A small protein binding this face of the Listeriaceae 8-oxo-dGTP diphosphatase had to deal with a mixed surface. A helix rich in charged and amide side chains lay beside strands bearing valine, isoleucine and threonine. Covering the nonpolar patches meant also finding partners for the polar groups among them.

Target sequence: MQKDIHVVGAIIQKNNKILCVQRAYSAVNGADWEFPGGKIEPGETPEQALIREVQEEIGCVITVNQAFDHTVYAYEFANVHLTCFLCDLITGEPILHVHQAMKWLNTNELSDLKWSPANLPAVEKLQKKDV

Starting binder, a 94-residue minibinder: MILEVYYAARLLKGGKYLKVGEKVKEVEEEELEEAIEEVKDEIKEIFKDEIEEYGDDEDLQDELEKFKDLKKGETGVGIVKTENLKLQIVLVVR

Co-folded model of the target and the binder:
């Protein structure tokens, strides 16, 4: 019986670029790229969880605009329910507290990265949105 | 031990910022609870007119009450939302 984990991810835009972060090599699915985020904790809305996780992981304050993509991906350890939100950066420069690398990329560059599987539908959707 | 209590509060209408408040306080660890209460009072004062006119005072009180037990290394997020306004509050203890 697999557990269901509810996770949020932030699509943070600045100067027509999107912030992409790379998981540490030692982490589960290490070296894969993802949007910053994490699990929703008890008592949190998805928006609250995302604002907290981004502050804790990269030291930035964001606003959350709208849900952009919801994907369920079946890993061996759990079914991951990832909701990605479009966000704006309010204050702070990204400082990596848990990730090993970051890049600001245009949408047409996103496919240059190896993405965590749960993030792929959101990435593909971003590339279609760019007209 | 000296802790930092940082807050960032943003009031939005239609996706645009109407009003902002932001401050860092340095306090002794044993004064943390008092510092958090001072921050809650400051936030209430900064946004009182907008909350009285457009918001819900009880919702603001409930959201701010979530911060009372924050410890070093923790971040609290409060959101007060109506049809017309969103007040987003981030409080960081570090």
């Amino acid at each position: 019986m697999q557990k269901d984990i509810h996770v949020v991810g932030a699509i943070i835009q600045k100067n027509n670029k999107i912030l992409c972060v790379q998981r540490a090599y030692s982490a589960v699915n290490g070296a894969d790229w993802e949007f910053p985020g994490g699990k929703i904790e008890p008592g949190e809305t998805p928006e609250q969880a995302l604002i907290r996780e981004v502050q804790e992981e990269i030291g930035c304050v964001i606003t959350v605009n709208q849900a952009f993509d919801h994907t369920v991906y079946a890993y061996e350890f759990a079914n991951v329910h990832l909701t990605c939100f479009l966000c704006d950066l309010i204050t702070g420069e990204p400082i990596l507290h848990v990730h090993q690398a970051m890049k600001w990329l245009n949408t047409n560059e996103l496919s240059d990265l190896k993405w965590s599987p749960a993030n792929l539908p959101a990435v593909e959707k971003l590339q279609k949105k760019d007209v | 031990m000296i802790l930092e209590v940082y807050y960032a509060a943003r009031l939005l209408k239609g996706g645009k910022y109407l009003k902002v408040g932001e401050k860092v306080k340095e306090v002794e660890e044993e004064e943390l609870e008092e510092a958090i209460e001072e921050v809650k009072d400051e936030i209430k004062e900064i946004f009182k007119d907008e909350i009285e006119e457009y918001g819900d005072d009880e919702d603001l009180q409930d959201e701010l009450e979530k911060f009372k037990d924050l410890k070093k290394g923790e971040t609290g997020v409060g959101i007060v939302k109506t049809e017309n306004l969103k007040l987003q509050i981030v409080l960081v203890v570090r």

All structures and binding outcomes here were computed, not measured. A script chose the mutations, and each variant was built on and compared with the baseline, the best design so far.

At the start, binder strand 3 (T75, V77, I79, K81) ran along the target's helix, from E47 to E56. Binder strand 4 (K86, Q88, V92) bridged that helix and the backbone of target I62 and V64, while binder R10 and Y17 rested on target I90.

## Variant 1: A8V

Binder A8, in strand 1, had no steady contact with the target. The predicted effect of A8V on binding was neutral. The valine only grazed target V61, probably burying too little surface to matter, and was not kept.

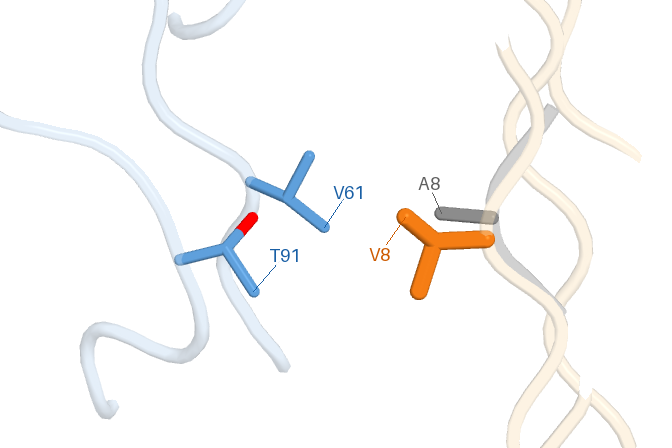
A8V beside target V61 and T91, with the old side chain gray, the new one orange and target residues blue. Dashes in these pictures mark polar contacts in a single prediction; only those that persist from model to model count as bonds in the text.

## Variant 2: E34K, Q61Y, E74Q

Binder E34 (helix 1), Q61 (helix 2) and E74 (strand 3) all lacked steady target contacts. What their replacement produced was tighter predicted binding, and this became the baseline. The new residues made no steady contacts either, and two contacts elsewhere were lost. Removing two acids may have suited an acidic target, but the contacts did not explain the gain.

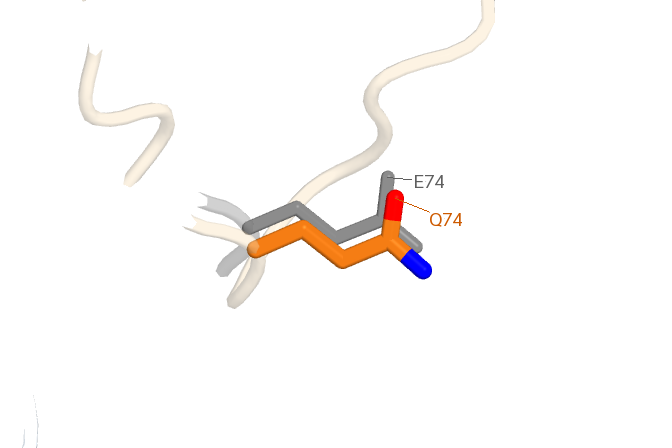
E74Q, with no target residue close enough to draw.

## Variant 3: L12K

Binder L12 sat in a loop, without a steady target contact. L12K was a probable improvement, and a large one, so it was carried forward. The lysine did not engage the target itself. However, binder Y6 now packed against target V61 and T91, and binder R10 left target I90 and hydrogen-bonded to N65. The benefit seemed indirect, perhaps a reseating of strand 1.

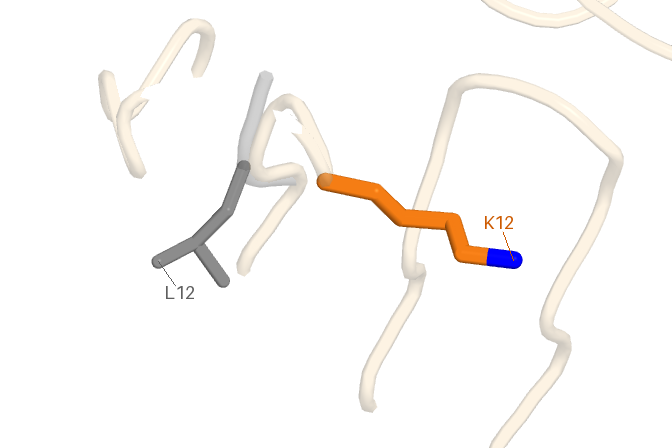
L12K, with the old binder laid onto the new pose and no target residue in range.

## Variant 4: E22N

Binder E22, in strand 2, brushed target T91. The E22N form was predicted to grip the target about as tightly and was not adopted. The shorter asparagine lost that touch, which apparently contributed little.

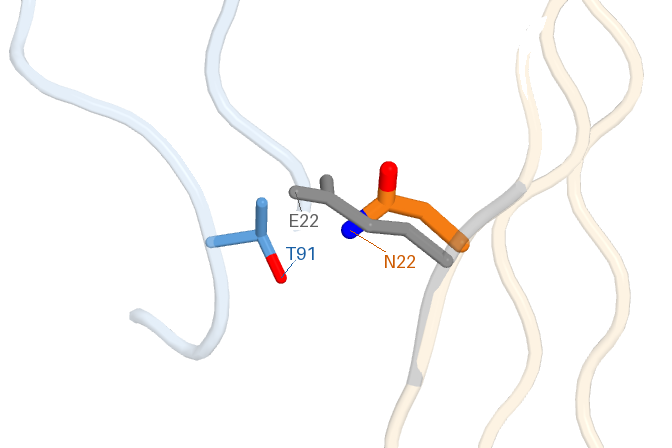
E22N near target T91.

## Variant 5: K86Y, Q88K

In binder strand 4, K86 formed a salt bridge with target E47 and a hydrogen bond to the V64 backbone. Binder Q88 bonded to the target's I62 backbone and lay against I51 and T63. The predicted effect of the pair was strongly negative. No reliable bound arrangement emerged, plausibly because two polar anchors were changed at once.

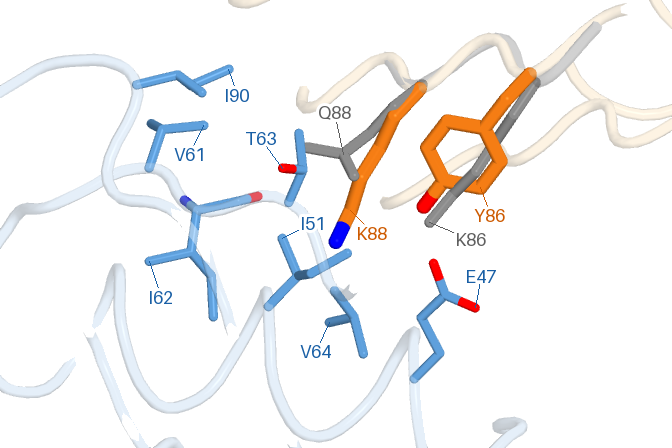
Q88K and K86Y laid onto the earlier pose, among target E47, I51, I62, T63 and V64.

## Variant 6: A9F, Q88I

Binder A9, in strand 1, had no steady contact, while Q88 held the target's I62 backbone. These mutations produced weaker predicted binding. F9 found no partner. Isoleucine kept the packing on target I51 and T63 but could not make the hydrogen bond, and binder R10 and Y17 lost polar contacts too. Either mutation could have been responsible.

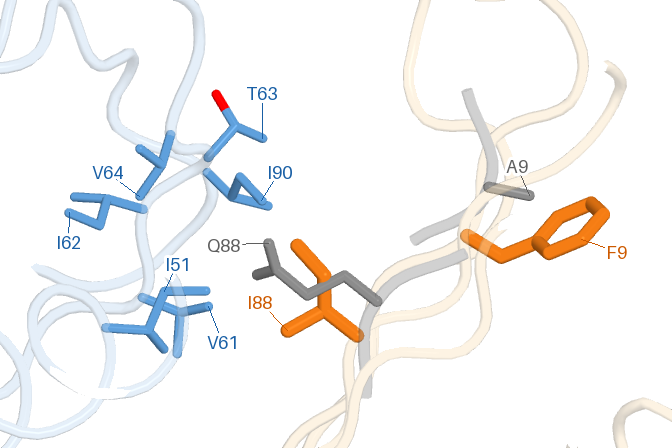
Q88I and A9F, with target I51, V61, I62 and T63.

## Variant 7: Y17K, I79H, K81R

Binder loop residue Y17 hydrogen-bonded to target T63 and D88 and packed against T63 and I90. In binder strand 3, I79 lay on target E47 and Q48, and K81 paired with E47. The combination was a probable severe impairment. The complex could not be modelled with confidence, leaving the blame unassigned.

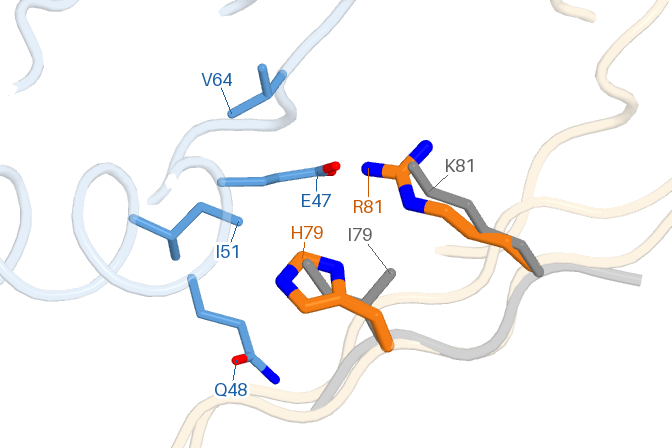
I79H and K81R laid onto the earlier pose, near target E47, Q48 and I51.

## Variant 8: E22Q, K86R, V90E

Binder E22 grazed target T91, K86 held target E47 and V64, and binder V90, in strand 4, lightly touched target I51 and V61. This form was predicted to grip far less tightly. Q22 had no steady contact, R86 kept the salt bridge but lost the backbone bond, and E90 bonded to target Q55. Both binder links to target D88 vanished. The lost bonds, or an acid beside nonpolar residues, may have been the cost.

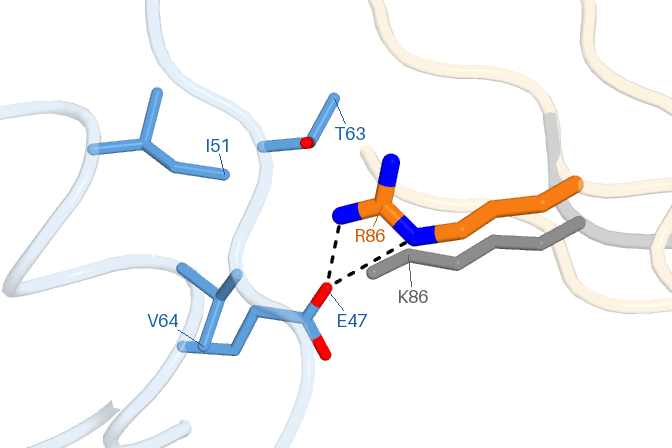
K86R with target E47, I51, T63 and V64.

## Variant 9: A8V, G78N

By now binder A8 brushed target I90, while G78, in strand 3, had no steady contact. The predicted effect was positive, and both mutations joined the baseline. V8 packed against target T63, and N78 grazed Q48. Binder T75 and I79 gained packing on target Q55 and I51, though some contacts with Q48 and T63 were lost. A8V alone had been neutral on an earlier baseline, so the gain could reflect G78N, the pairing or the changed background.

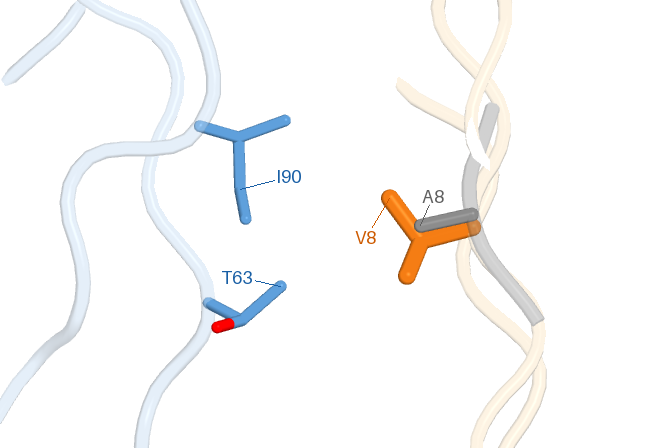
A8V with target T63 and I90.

## Variant 10: Q74G

Binder Q74 only just reached target E56. What Q74G produced was much weaker predicted binding, with no dependable pose. So faint a contact hardly explained this; more likely, flexible glycine unsettled strand 3.

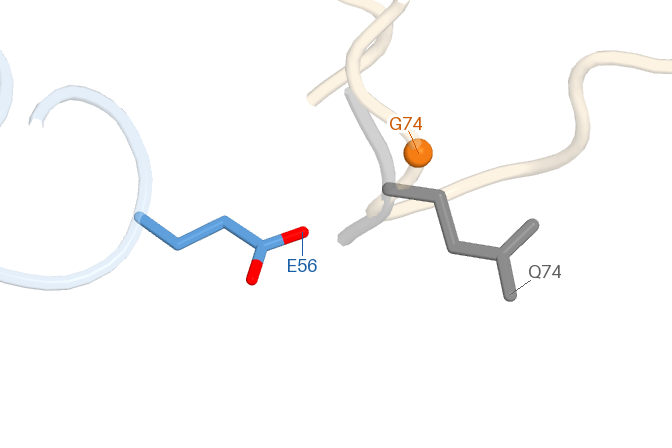
Q74G laid onto the earlier pose, near target E56.

## Variant 11: Y6M, V20I

Binder Y6, in strand 1, covered target V61 and T91, and V20, in strand 2, brushed target I90. The pair was a probable large impairment. I20 touched as lightly as before, but M6 merely skimmed target Q55 and V61, and binder R10 lost its bonds to target N65 and D88. Losing the broad ring was a plausible cause, though not isolated here.

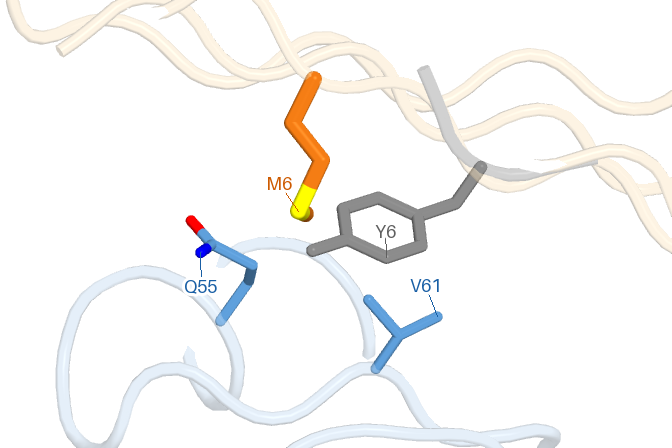
Y6M near target Q55 and V61, with the old binder laid onto the new pose.

## Variant 12: V77I

Binder V77 nestled among target Q48, I51 and R52, its backbone hydrogen-bonded to Q48. The V77I form was predicted to grip far less tightly. No convincing complex formed, suggesting that this spot had no room for even one more carbon.

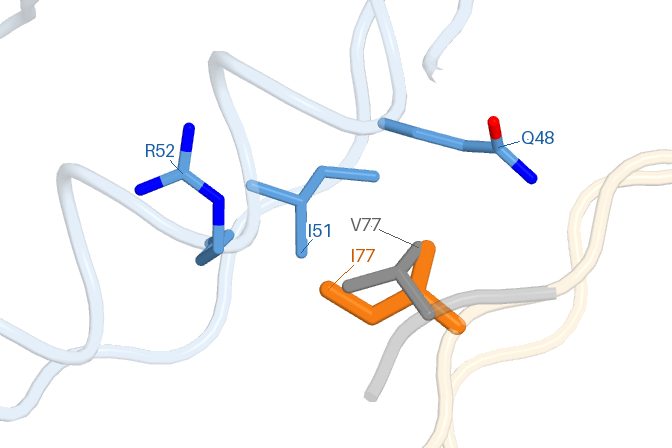
V77I among target Q48, I51 and R52.

## Variant 13: Y6D, T75L, K86Y

Binder Y6 covered target V61 and T91, T75 lay against target R52 and Q55 and bonded to Q55, and K86 held target E47 and V64. The predicted effect was strongly negative. D6 retained only V61, L75 reached target E56 but lost the hydrogen bond, and Y86 kept the V64 bond while trading the salt bridge for packing on target T63. Each surrendered something, so no single cause stood out.

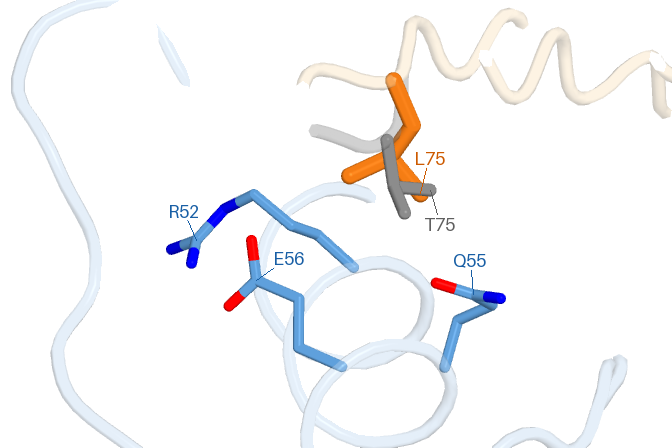
T75L against target R52, Q55 and E56.

## Variant 14: V92Q

Binder V92, in strand 4, rested on target Q55. V92Q produced weaker predicted binding, although glutamine kept the packing and added a hydrogen bond to Q55. An exposed bond must compete with water, and this one may not have repaid the loss of a compact, strand-favoring valine.

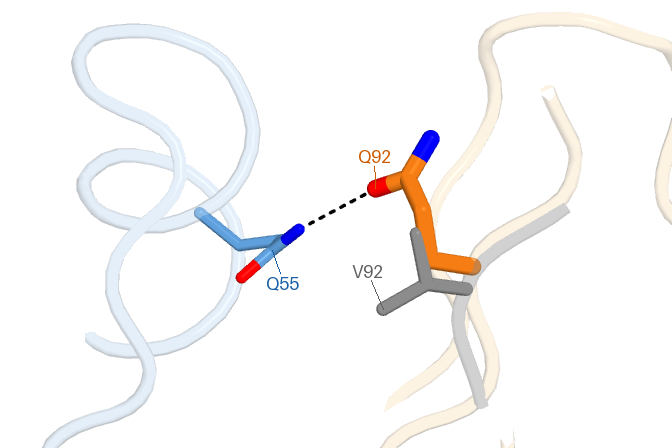
V92Q beside target Q55.

## Variant 15: Q74M

Binder Q74 lay at the fringe of target E56. Q74M was a probable wash and was not kept. Methionine made no steady contact, which fitted the idea that this position supported the strand more than it bound the target.

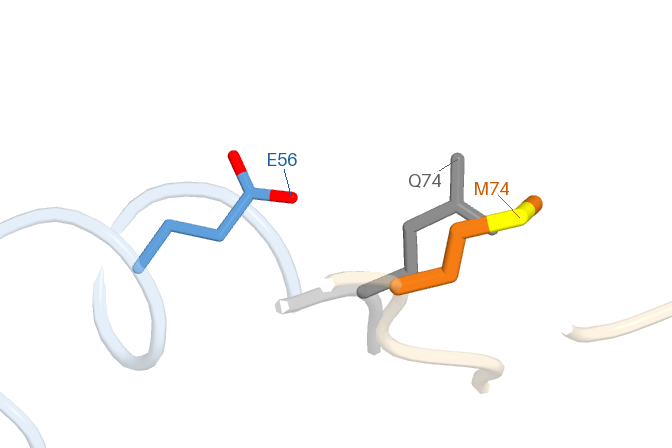
Q74M near target E56.

## Variant 16: Y6F

Binder Y6 spanned target V61 and T91. The Y6F form was predicted to grip much less tightly, and its placement on the target became uncertain. The ring alone was apparently insufficient, though the missing hydroxyl had shown no hydrogen bond to the target that would explain this.

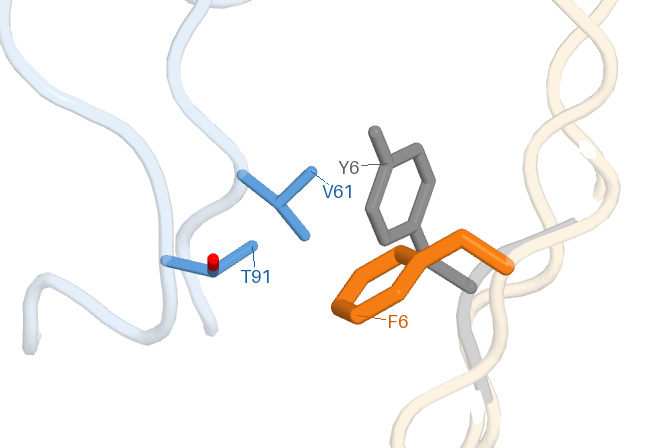
Y6F with target V61 and T91.

## Variant 17: Q88E

Binder Q88 hydrogen-bonded to the target's I62 backbone. The predicted effect of Q88E was strongly negative, and no trustworthy pose remained. Glutamate has nearly the same shape but is charged and cannot donate a hydrogen bond. The neutral amide, absent from all three variants at this position, seemed to matter.

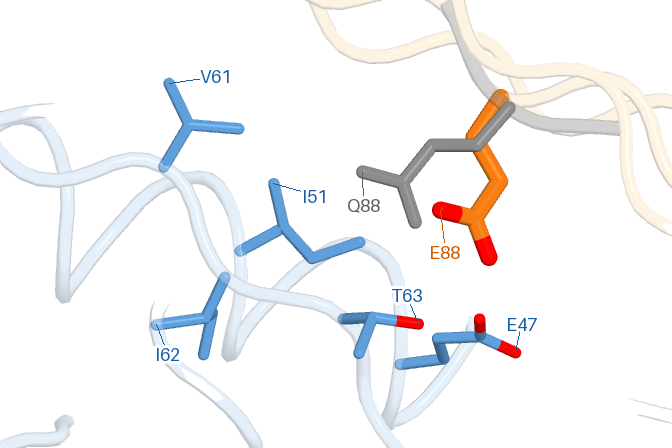
Q88E among target E47, I51, V61, I62 and T63.

## Variant 18: E22D, K86R

Binder E22 skimmed target T91, and K86 linked target E47 and V64. The pair produced far weaker predicted binding. The binder shifted, and neither new residue held a steady contact. Since E22N had been tolerated, suspicion fell on the bulkier arginine, though K86R was never tried alone.

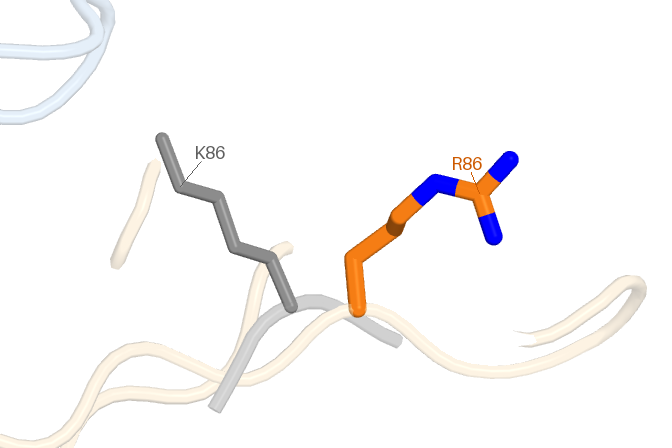
K86R, with the old binder laid onto the new pose and no target residue in range.

## What the target wanted

The best design was variant 9, carrying A8V, L12K, E34K, Q61Y, E74Q and G78N. Its interface was confidently modelled, and it was predicted to bind far better than the start.

Final sequence: MILEVYYVARLKKGGKYLKVGEKVKEVEEEELEKAIEEVKDEIKEIFKDEIEEYGDDEDLYDELEKFKDLKKGQTGVNIVKTENLKLQIVLVVR

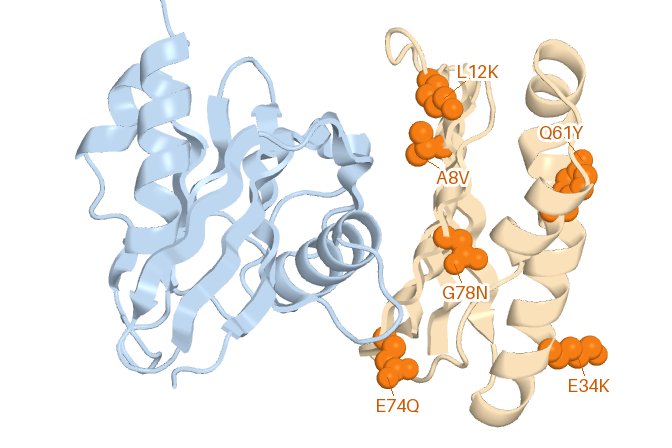
The final complex, with the target pale blue, the binder pale orange and the changed side chains as orange spheres.

Along the target's helix, the predictions favored compact binder side chains: V77 among Q48, I51 and R52, and V92 on Q55. Binder T75 and I79 flanked V77, and binder K81 and K86 paired with target E47, though none of these four was tested alone.

Along the target's strands, they favored binder Q88 as a neutral amide for the I62 backbone, K86 reaching the V64 backbone, and tyrosine at binder position 6 over V61 and T91. Binder R10 and Y17 supplied polar partners for target T63, N65 and D88. Lysine was preferred to leucine at binder position 12, despite making no steady contact.

The predictions argued against glycine at binder position 74, extra bulk at 77, an acid at 88 and glutamine at 92. Even conservative swaps such as Y6F were costly, and an added hydrogen bond did not guarantee a better design.